# Mutating a minibinder against a Roseibium DUF1801 protein

The starting design is a helical minibinder of 90 residues, set against a DUF1801 domain-containing protein from an unclassified Roseibium. All structures here are predictions, and every effect on binding is read from their computed interface scores, not from experiment.

Target sequence: MKEETQSDEIYGHYAPPVRQRLLQLRRLILETARKNAAVGDLQETLKWGQPSFMTVKPKTGTTIRIDKDKSEVSDVVLFVHCQTSLVSEWRVLYPHLCFGGNRSVHFRADEPLPEAEISQMVSMALRYHLYKAPRTVS

Starting binder: NEELEEFEKYMTEEEIEKMVDEMIEARKRGDFEDMAANLEFFTEEDEDELEQIFNEAKSDDPKSSRKMRRKIKRLLRRVLKKKKEELENQ

Predicted complex (target, then binder):
Amino acid sequence: MKEETQSDEIYGHYAPPVRQRLLQLRRLILETARKNAAVGDLQETLKWGQPSFMTVKPKTGTTIRIDKDKSEVSDVVLFVHCQTSLVSEWRVLYPHLCFGGNRSVHFRADEPLPEAEISQMVSMALRYHLYKAPRTVS
Amino acid sequence: NEELEEFEKYMTEEEIEKMVDEMIEARKRGDFEDMAANLEFFTEEDEDELEQIFNEAKSDDPKSSRKMRRKIKRLLRRVLKKKKEELENQ
Repeated sequence: MKEETQSDEIYGHYAPPVRQRLLQLRRLILETARKNAAVGDLQETLKWGQPSFMTVKPKTGTTIRIDKDKSEVSDVVLFVHCQTSLVSEWRVLYPHLCFGGNRSVHFRADEPLPEAEISQMVSMALRYHLYKAPRTVS
Repeated sequence: NEELEEFEKYMTEEEIEKMVDEMIEARKRGDFEDMAANLEFFTEEDEDELEQIFNEAKSDDPKSSRKMRRKIKRLLRRVLKKKKEELENQ
């Protein structure tokens, strides 16, 4: 009940096809965090009006944001901070996906979401500070 | 070095005012991502501070708008100074 009410407040203004895709991304993000014991609790909030997911205690990764795509090329976007190496790493792993600059990956509504690829990219973002840490990563 | 010389173009008051104008216009459009070039050197914490500055401002109050602009300029100068120092030390 609380989760559905919060979800309606955050996601309710999106058009239904975009909202459905964003809720799928949200599910993948939350499930990926739950499946990874090193990742702490995620905090879901709005940043710049965009649904955002933060690792907080401990801060193991970088913030993920999702939103509708304001361009005409895709329907939804997942963002990471532009100073990370994540998008450059993702381009090597998944050259078939559509990336923007150093901060985004884009998905269309007329195709199934590539859930395995998204889960891996989310895992990398949520653990970013763990694998970028110097030689004492446990 | 050539990278430092190119970077110092952004340090002028004229360029700072231009970047602030672009950020304010991008915020009015609700299009944060269009100002990405002006945020290249911002950390996540710097971006959070910028959002807080925008969220505290009242759009219909000239005093609030002047305070917002002053805070954005101060933040931008701090970010650019940090980047300049990084370039000087490489």

Binder helices 3 and 4 gather around the target's W48, a loop tryptophan contacted by F32, M35, L50, E51 and F54. Between those helices, the backbone of binder residues 40 to 42 hydrogen-bonds to target Q83 and H81. Helix 4 also presents acidic side chains to target K47 and K59.

## Trial 1: F32Y/E33D/E44T

In helix 3, F32 packs against target W48 and R65, and E33 against F79. E44, in helix 4, forms a salt bridge with target K59 and hydrogen bonds with T62, T63 and H81.

The variant ranks far lower, with no reliable placement on the target. Threonine lacks glutamate's charge and reach, a plausible cause, though three residues change together.

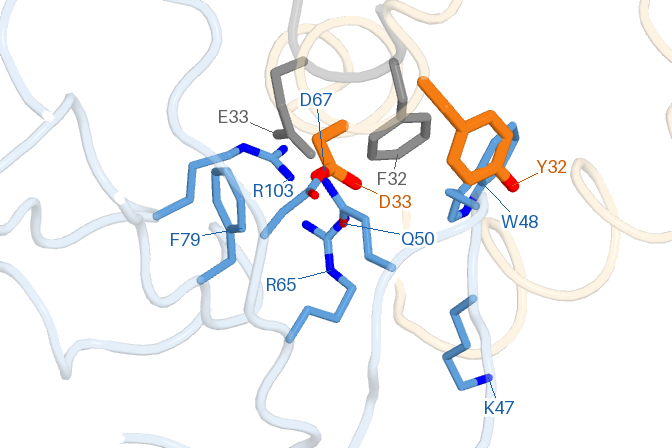
E33D and F32Y overlaid on the earlier pose near target W48, R65 and F79, with old side chains gray, new ones orange and target residues blue. Each close-up shows one of several predicted models, with close polar atoms joined by dashes; only those that persist from model to model count as bonds in the text.

## Trial 2: F41W/E44S/D48N

Loop residue F41 bonds to target Q83 through its backbone. In helix 4, E44 pairs with target K59 and D48 with K47.

Predicted affinity decreases sharply, and the binder's position becomes uncertain. Neutralizing both acids probably sacrifices two salt bridges.

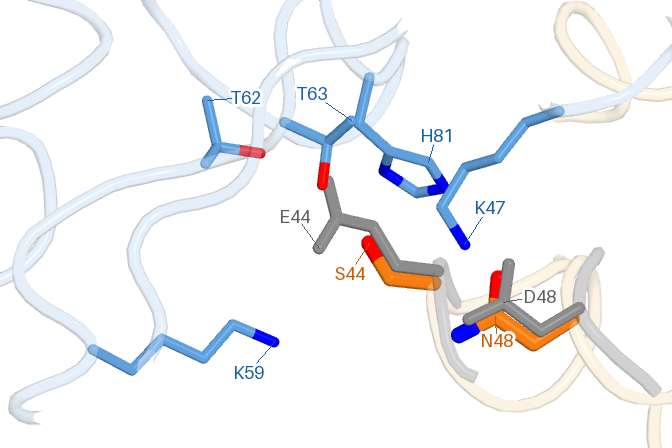
E44S and D48N overlaid on the earlier pose near target K47, K59 and H81.

## Trial 3: F32Y/N38H/K58E

F32 lies against target W48 and R65, while N38 in helix 3 and loop residue K58 make no lasting contact.

The ranking is essentially unchanged, and the starting design stays. Y32 adds packing on target Q50 and F79 and hydrogen bonds to R65 and R103, without net benefit. Tyrosine seems tolerated, which points to the other mutations in trial 1.

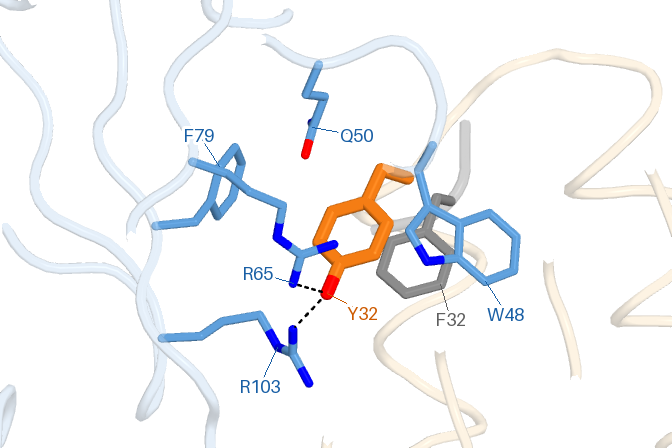
F32Y beside target W48, R65 and R103.

## Trial 4: F32Y/E47D/E51R

Besides F32 on target W48 and R65, this alters two helix 4 residues. E47 hydrogen-bonds to target H81, and E51 rests against K47 and W48, bonding to the latter's backbone.

The variant is predicted to bind much worse and finds no dependable pose. Arginine may forfeit that backbone bond while repelling target K47.

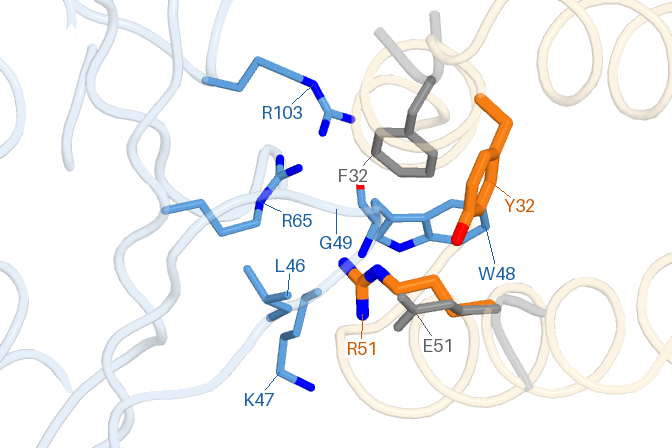
E51R and F32Y overlaid on the earlier pose near target K47, W48 and R65.

## Trial 5: E33W/E51L/F54M

E33 touches target F79. E51 and F54, in helix 4, both contact target W48, with E51 also bonding to its backbone.

By the score, the result is far inferior. W33 reaches target K70, F79 and H106, and L51 and M54 still touch W48. However, leucine cannot make the backbone bond, and E44 loses its salt bridge to target K59. These polar losses may outweigh the added packing.

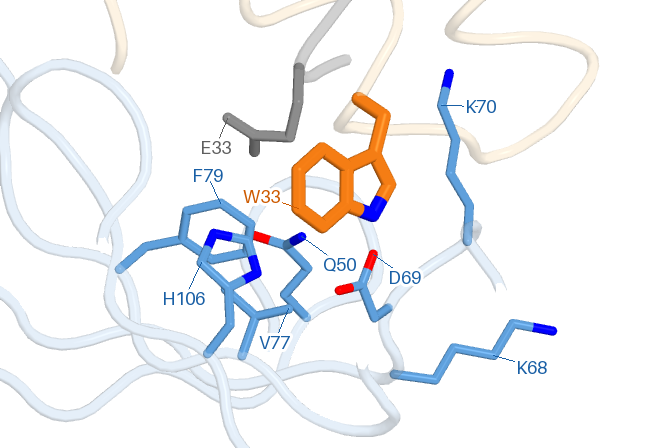
E33W among target K70, F79 and H106.

## Trial 6: F42Q/E51L/F54Y

The backbone of loop residue F42 bonds to target H81 and Q83, while E51 and F54 flank target W48.

This combination ranks much lower. The binder shifts, Q42 only grazes its former partners, and F41 loses its bond to target Q83. L51 and Y54 remain on W48, so weakened hydrogen bonding, from both the loop and position 51, is a likely cause.

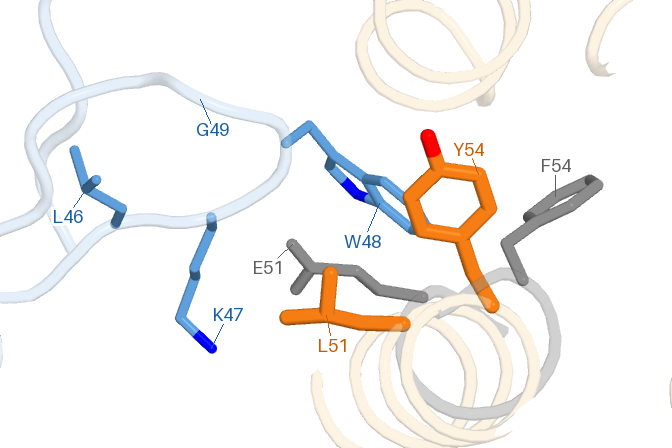
E51L and F54Y near target K47 and W48.

## Trial 7: T43S/E44D/D48N

Loop residue T43 brushes target H81 and Q83. E44 and D48 form salt bridges with target K59 and K47.

Predicted affinity decreases steeply, with no trustworthy pose. Aspartate keeps the charge at 44 but may be too short, and asparagine removes the charge at 48.

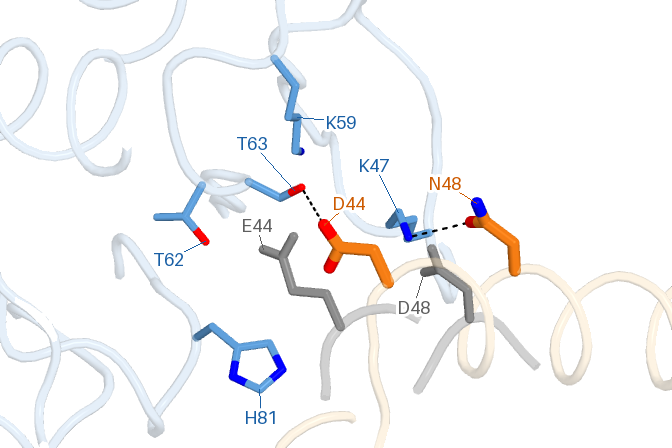
E44D and D48N near target K47, K59 and H81.

## Trial 8: F32A/F42M/E47D

F32 covers target W48 and R65, F42's backbone bonds to H81 and Q83, and E47 bonds to H81.

The variant is predicted to bind worse. D47 keeps its bond, but A32 no longer reaches target R65 and M42 bonds only to Q83. Binder M35 and F41 also lose contacts, suggesting a looser fit.

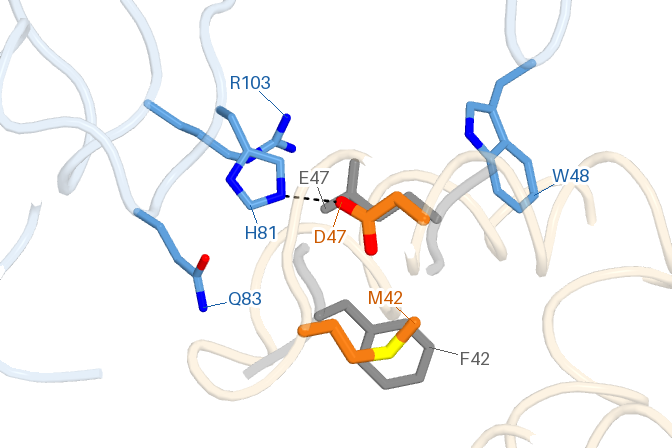
E47D and F42M near target H81 and Q83.

## Trial 9: E33Y/E44T/L50W

E33 meets target F79, E44 engages K59, T62, T63 and H81, and L50 in helix 4 packs against W48.

The design ranks far lower and cannot be placed with confidence. Losing glutamate 44 is again a suspect, although tryptophan could also crowd target W48.

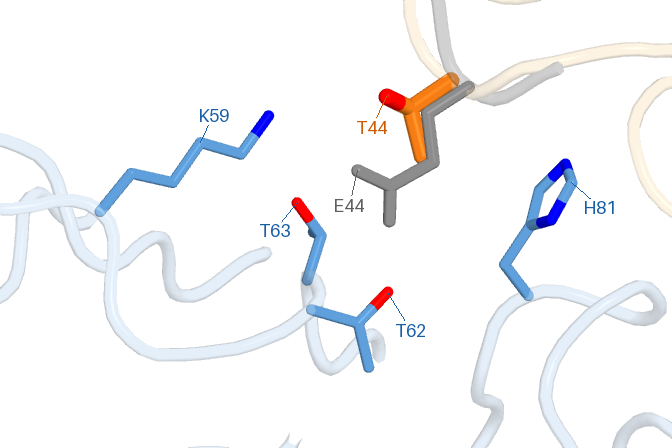
E44T overlaid on the earlier pose near target K59, T62, T63 and H81.

## Trial 10: A36Q/D48Y/L50A

A36, in helix 3, touches target R103. D48 pairs with target K47, and L50 contacts W48.

The variant is greatly inferior by the score, and its pose is unresolved. It plausibly gives up both a salt bridge and nonpolar cover for target W48.

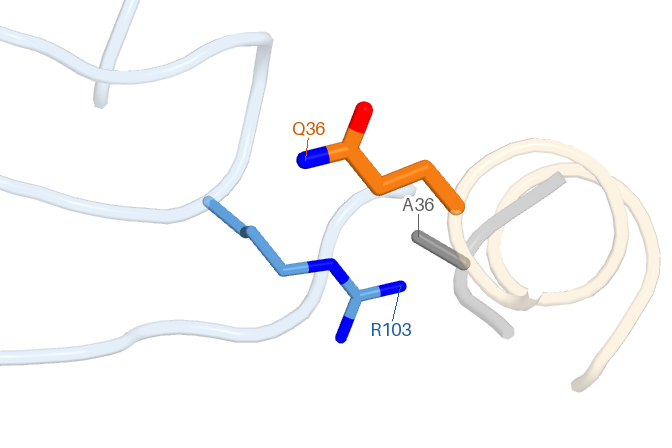
A36Q overlaid on the earlier pose near target R103.

## Trial 11: E33M/A36M/E44K

E33 and A36 contact target F79 and R103, while E44 pairs with K59.

Much worse binding is predicted, with no settled pose. Lysine at 44 would be expected to repel target K59, obscuring any effect of the methionines.

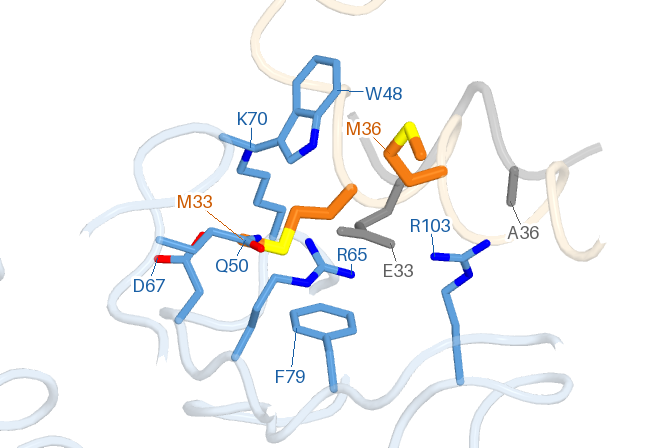
E33M and A36M overlaid on the earlier pose near target F79 and R103.

## Trial 12: F32W/E33Q/T43I

F32 sits on target W48 and R65, E33 on F79, and T43 at the fringe of H81 and Q83.

The variant ranks lower. W32 extends to target Q50 and F79, Q33 gains a hydrogen bond to D69, and I43 stays peripheral. These contacts do not explain the decline.

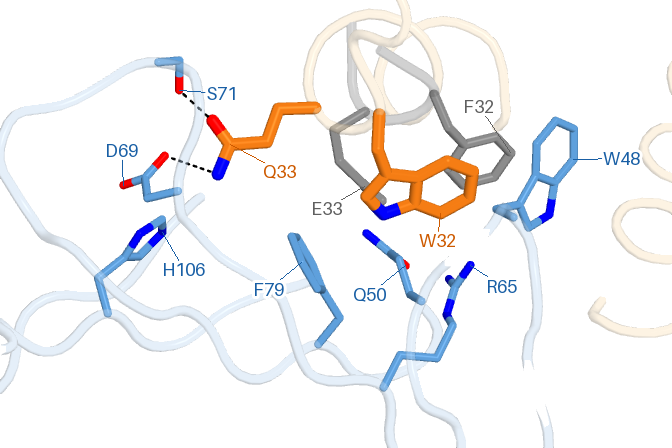
F32W and E33Q near target W48, R65, D69 and F79.

## Trial 13: F32L/A36F/T43S

F32 packs against target W48 and R65, A36 reaches only R103, and T43 skims H81 and Q83.

Predicted affinity increases, making this the best design so far, and all three mutations carry forward. F36 spans target W48, R65 and R103, L32 contacts W48 and Q50, and S43 stays marginal. Binder E47 gains a salt bridge to target R103. A ring at 36 may suit the flat tryptophan and arginine groups, with leucine leaving it room, but no mutation is tested alone.

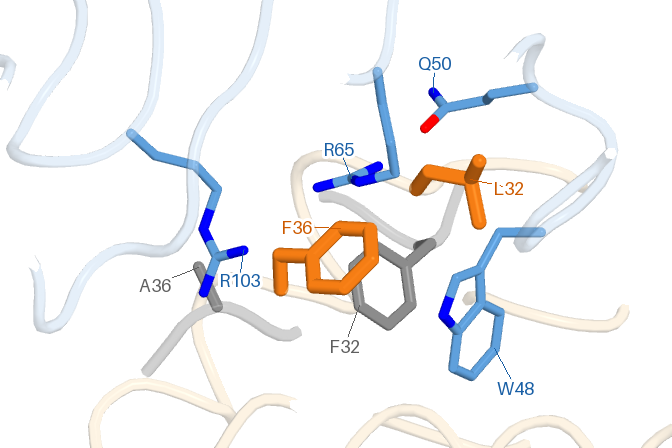
F32L and A36F against target W48, Q50, R65 and R103.

## Trial 14: D34E/F36Y/L39Y

D34, in helix 3, has no stable contact. F36 packs on target W48, R65 and R103, and loop residue L39 grazes C82 and R103.

This ranks far below the best design so far. Y36 hydrogen-bonds to target W48 but leaves both arginines, and E47's salt bridge to R103 disappears. E34 and Y39 make little or no contact. The hydroxyl may pull the ring out of position.

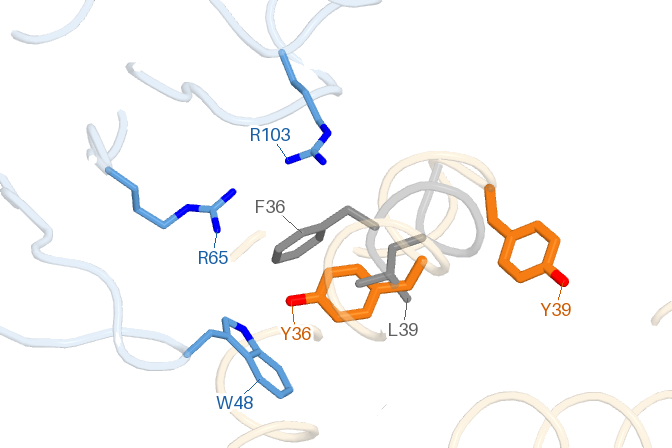
F36Y and L39Y near target W48, R65 and R103.

## Trial 15: F41L/D48E/E51L

F41's backbone bonds to target Q83, D48 pairs with K47, and E51 bonds to the backbone of W48.

The variant is predicted to bind far worse, and no convincing pose emerges. Leucine again removes the hydrogen-bonding group at 51, and the longer acid at 48 may also fit poorly.

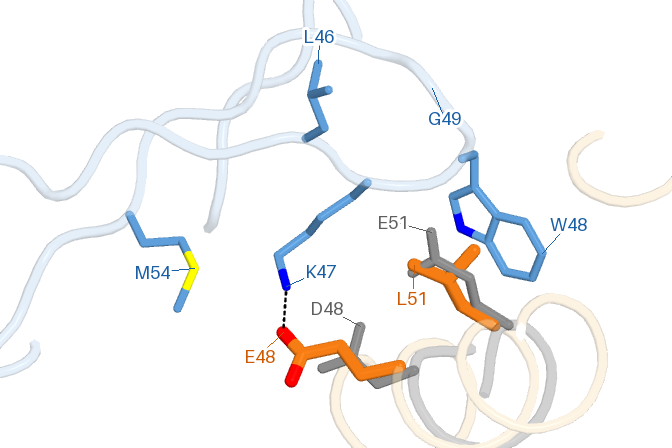
E51L and D48E overlaid on the earlier pose near target K47 and W48.

## Trial 16: R27Y/K28Q/N38H

R27, in helix 2, only brushes target W48. Neighboring K28 and helix 3's N38 have no persistent target contact.

The variant is superior by the score, and all three mutations are kept. Y27 packs against target W48, Q28 and H38 remain unengaged, and L32 loses contact with Q50. Added aromatic packing is the likeliest reason, though removing two positive charges could also help against this basic site.

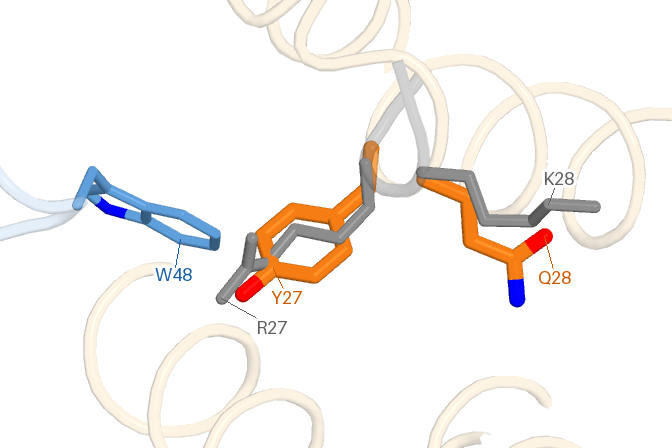
R27Y and K28Q near target W48.

## The final design and what the target wants

The best design overall carries R27Y/K28Q/F32L/A36F/N38H/T43S. It ranks higher than the start and has a confidently predicted interface.

Final binder: NEELEEFEKYMTEEEIEKMVDEMIEAYQRGDLEDMFAHLEFFSEEDEDELEQIFNEAKSDDPKSSRKMRRKIKRLLRRVLKKKKEELENQ

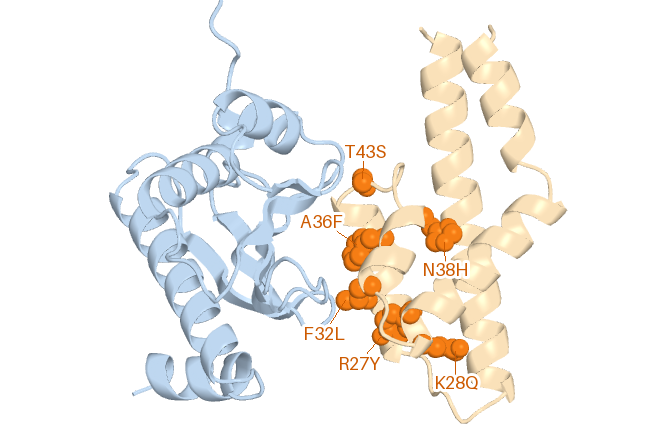
The final complex, with the target pale blue, the binder pale orange and mutated side chains as orange spheres.

The predictions favor enclosing target W48 with nonpolar and aromatic side chains: binder Y27, L32, M35, F36, L50 and F54. Phenylalanine at 36, alongside leucine at 32, also covers target R65 and R103.

They also favor keeping the acids of helix 4: E44 for target K59, T62, T63 and H81, E47 for H81 and R103, D48 for K47, and E51 for the W48 backbone. The binder's loop at 40 to 42 should keep its backbone bonds to target Q83 and H81.

Avoid replacing E44, D48 or E51. Every variant that does so ranks far lower, even those with conservative swaps, although each carries other mutations too. Be wary of tyrosine at 36, and of assuming that extra contacts improve predicted binding, since larger rings at 32 add contacts without raising the rank.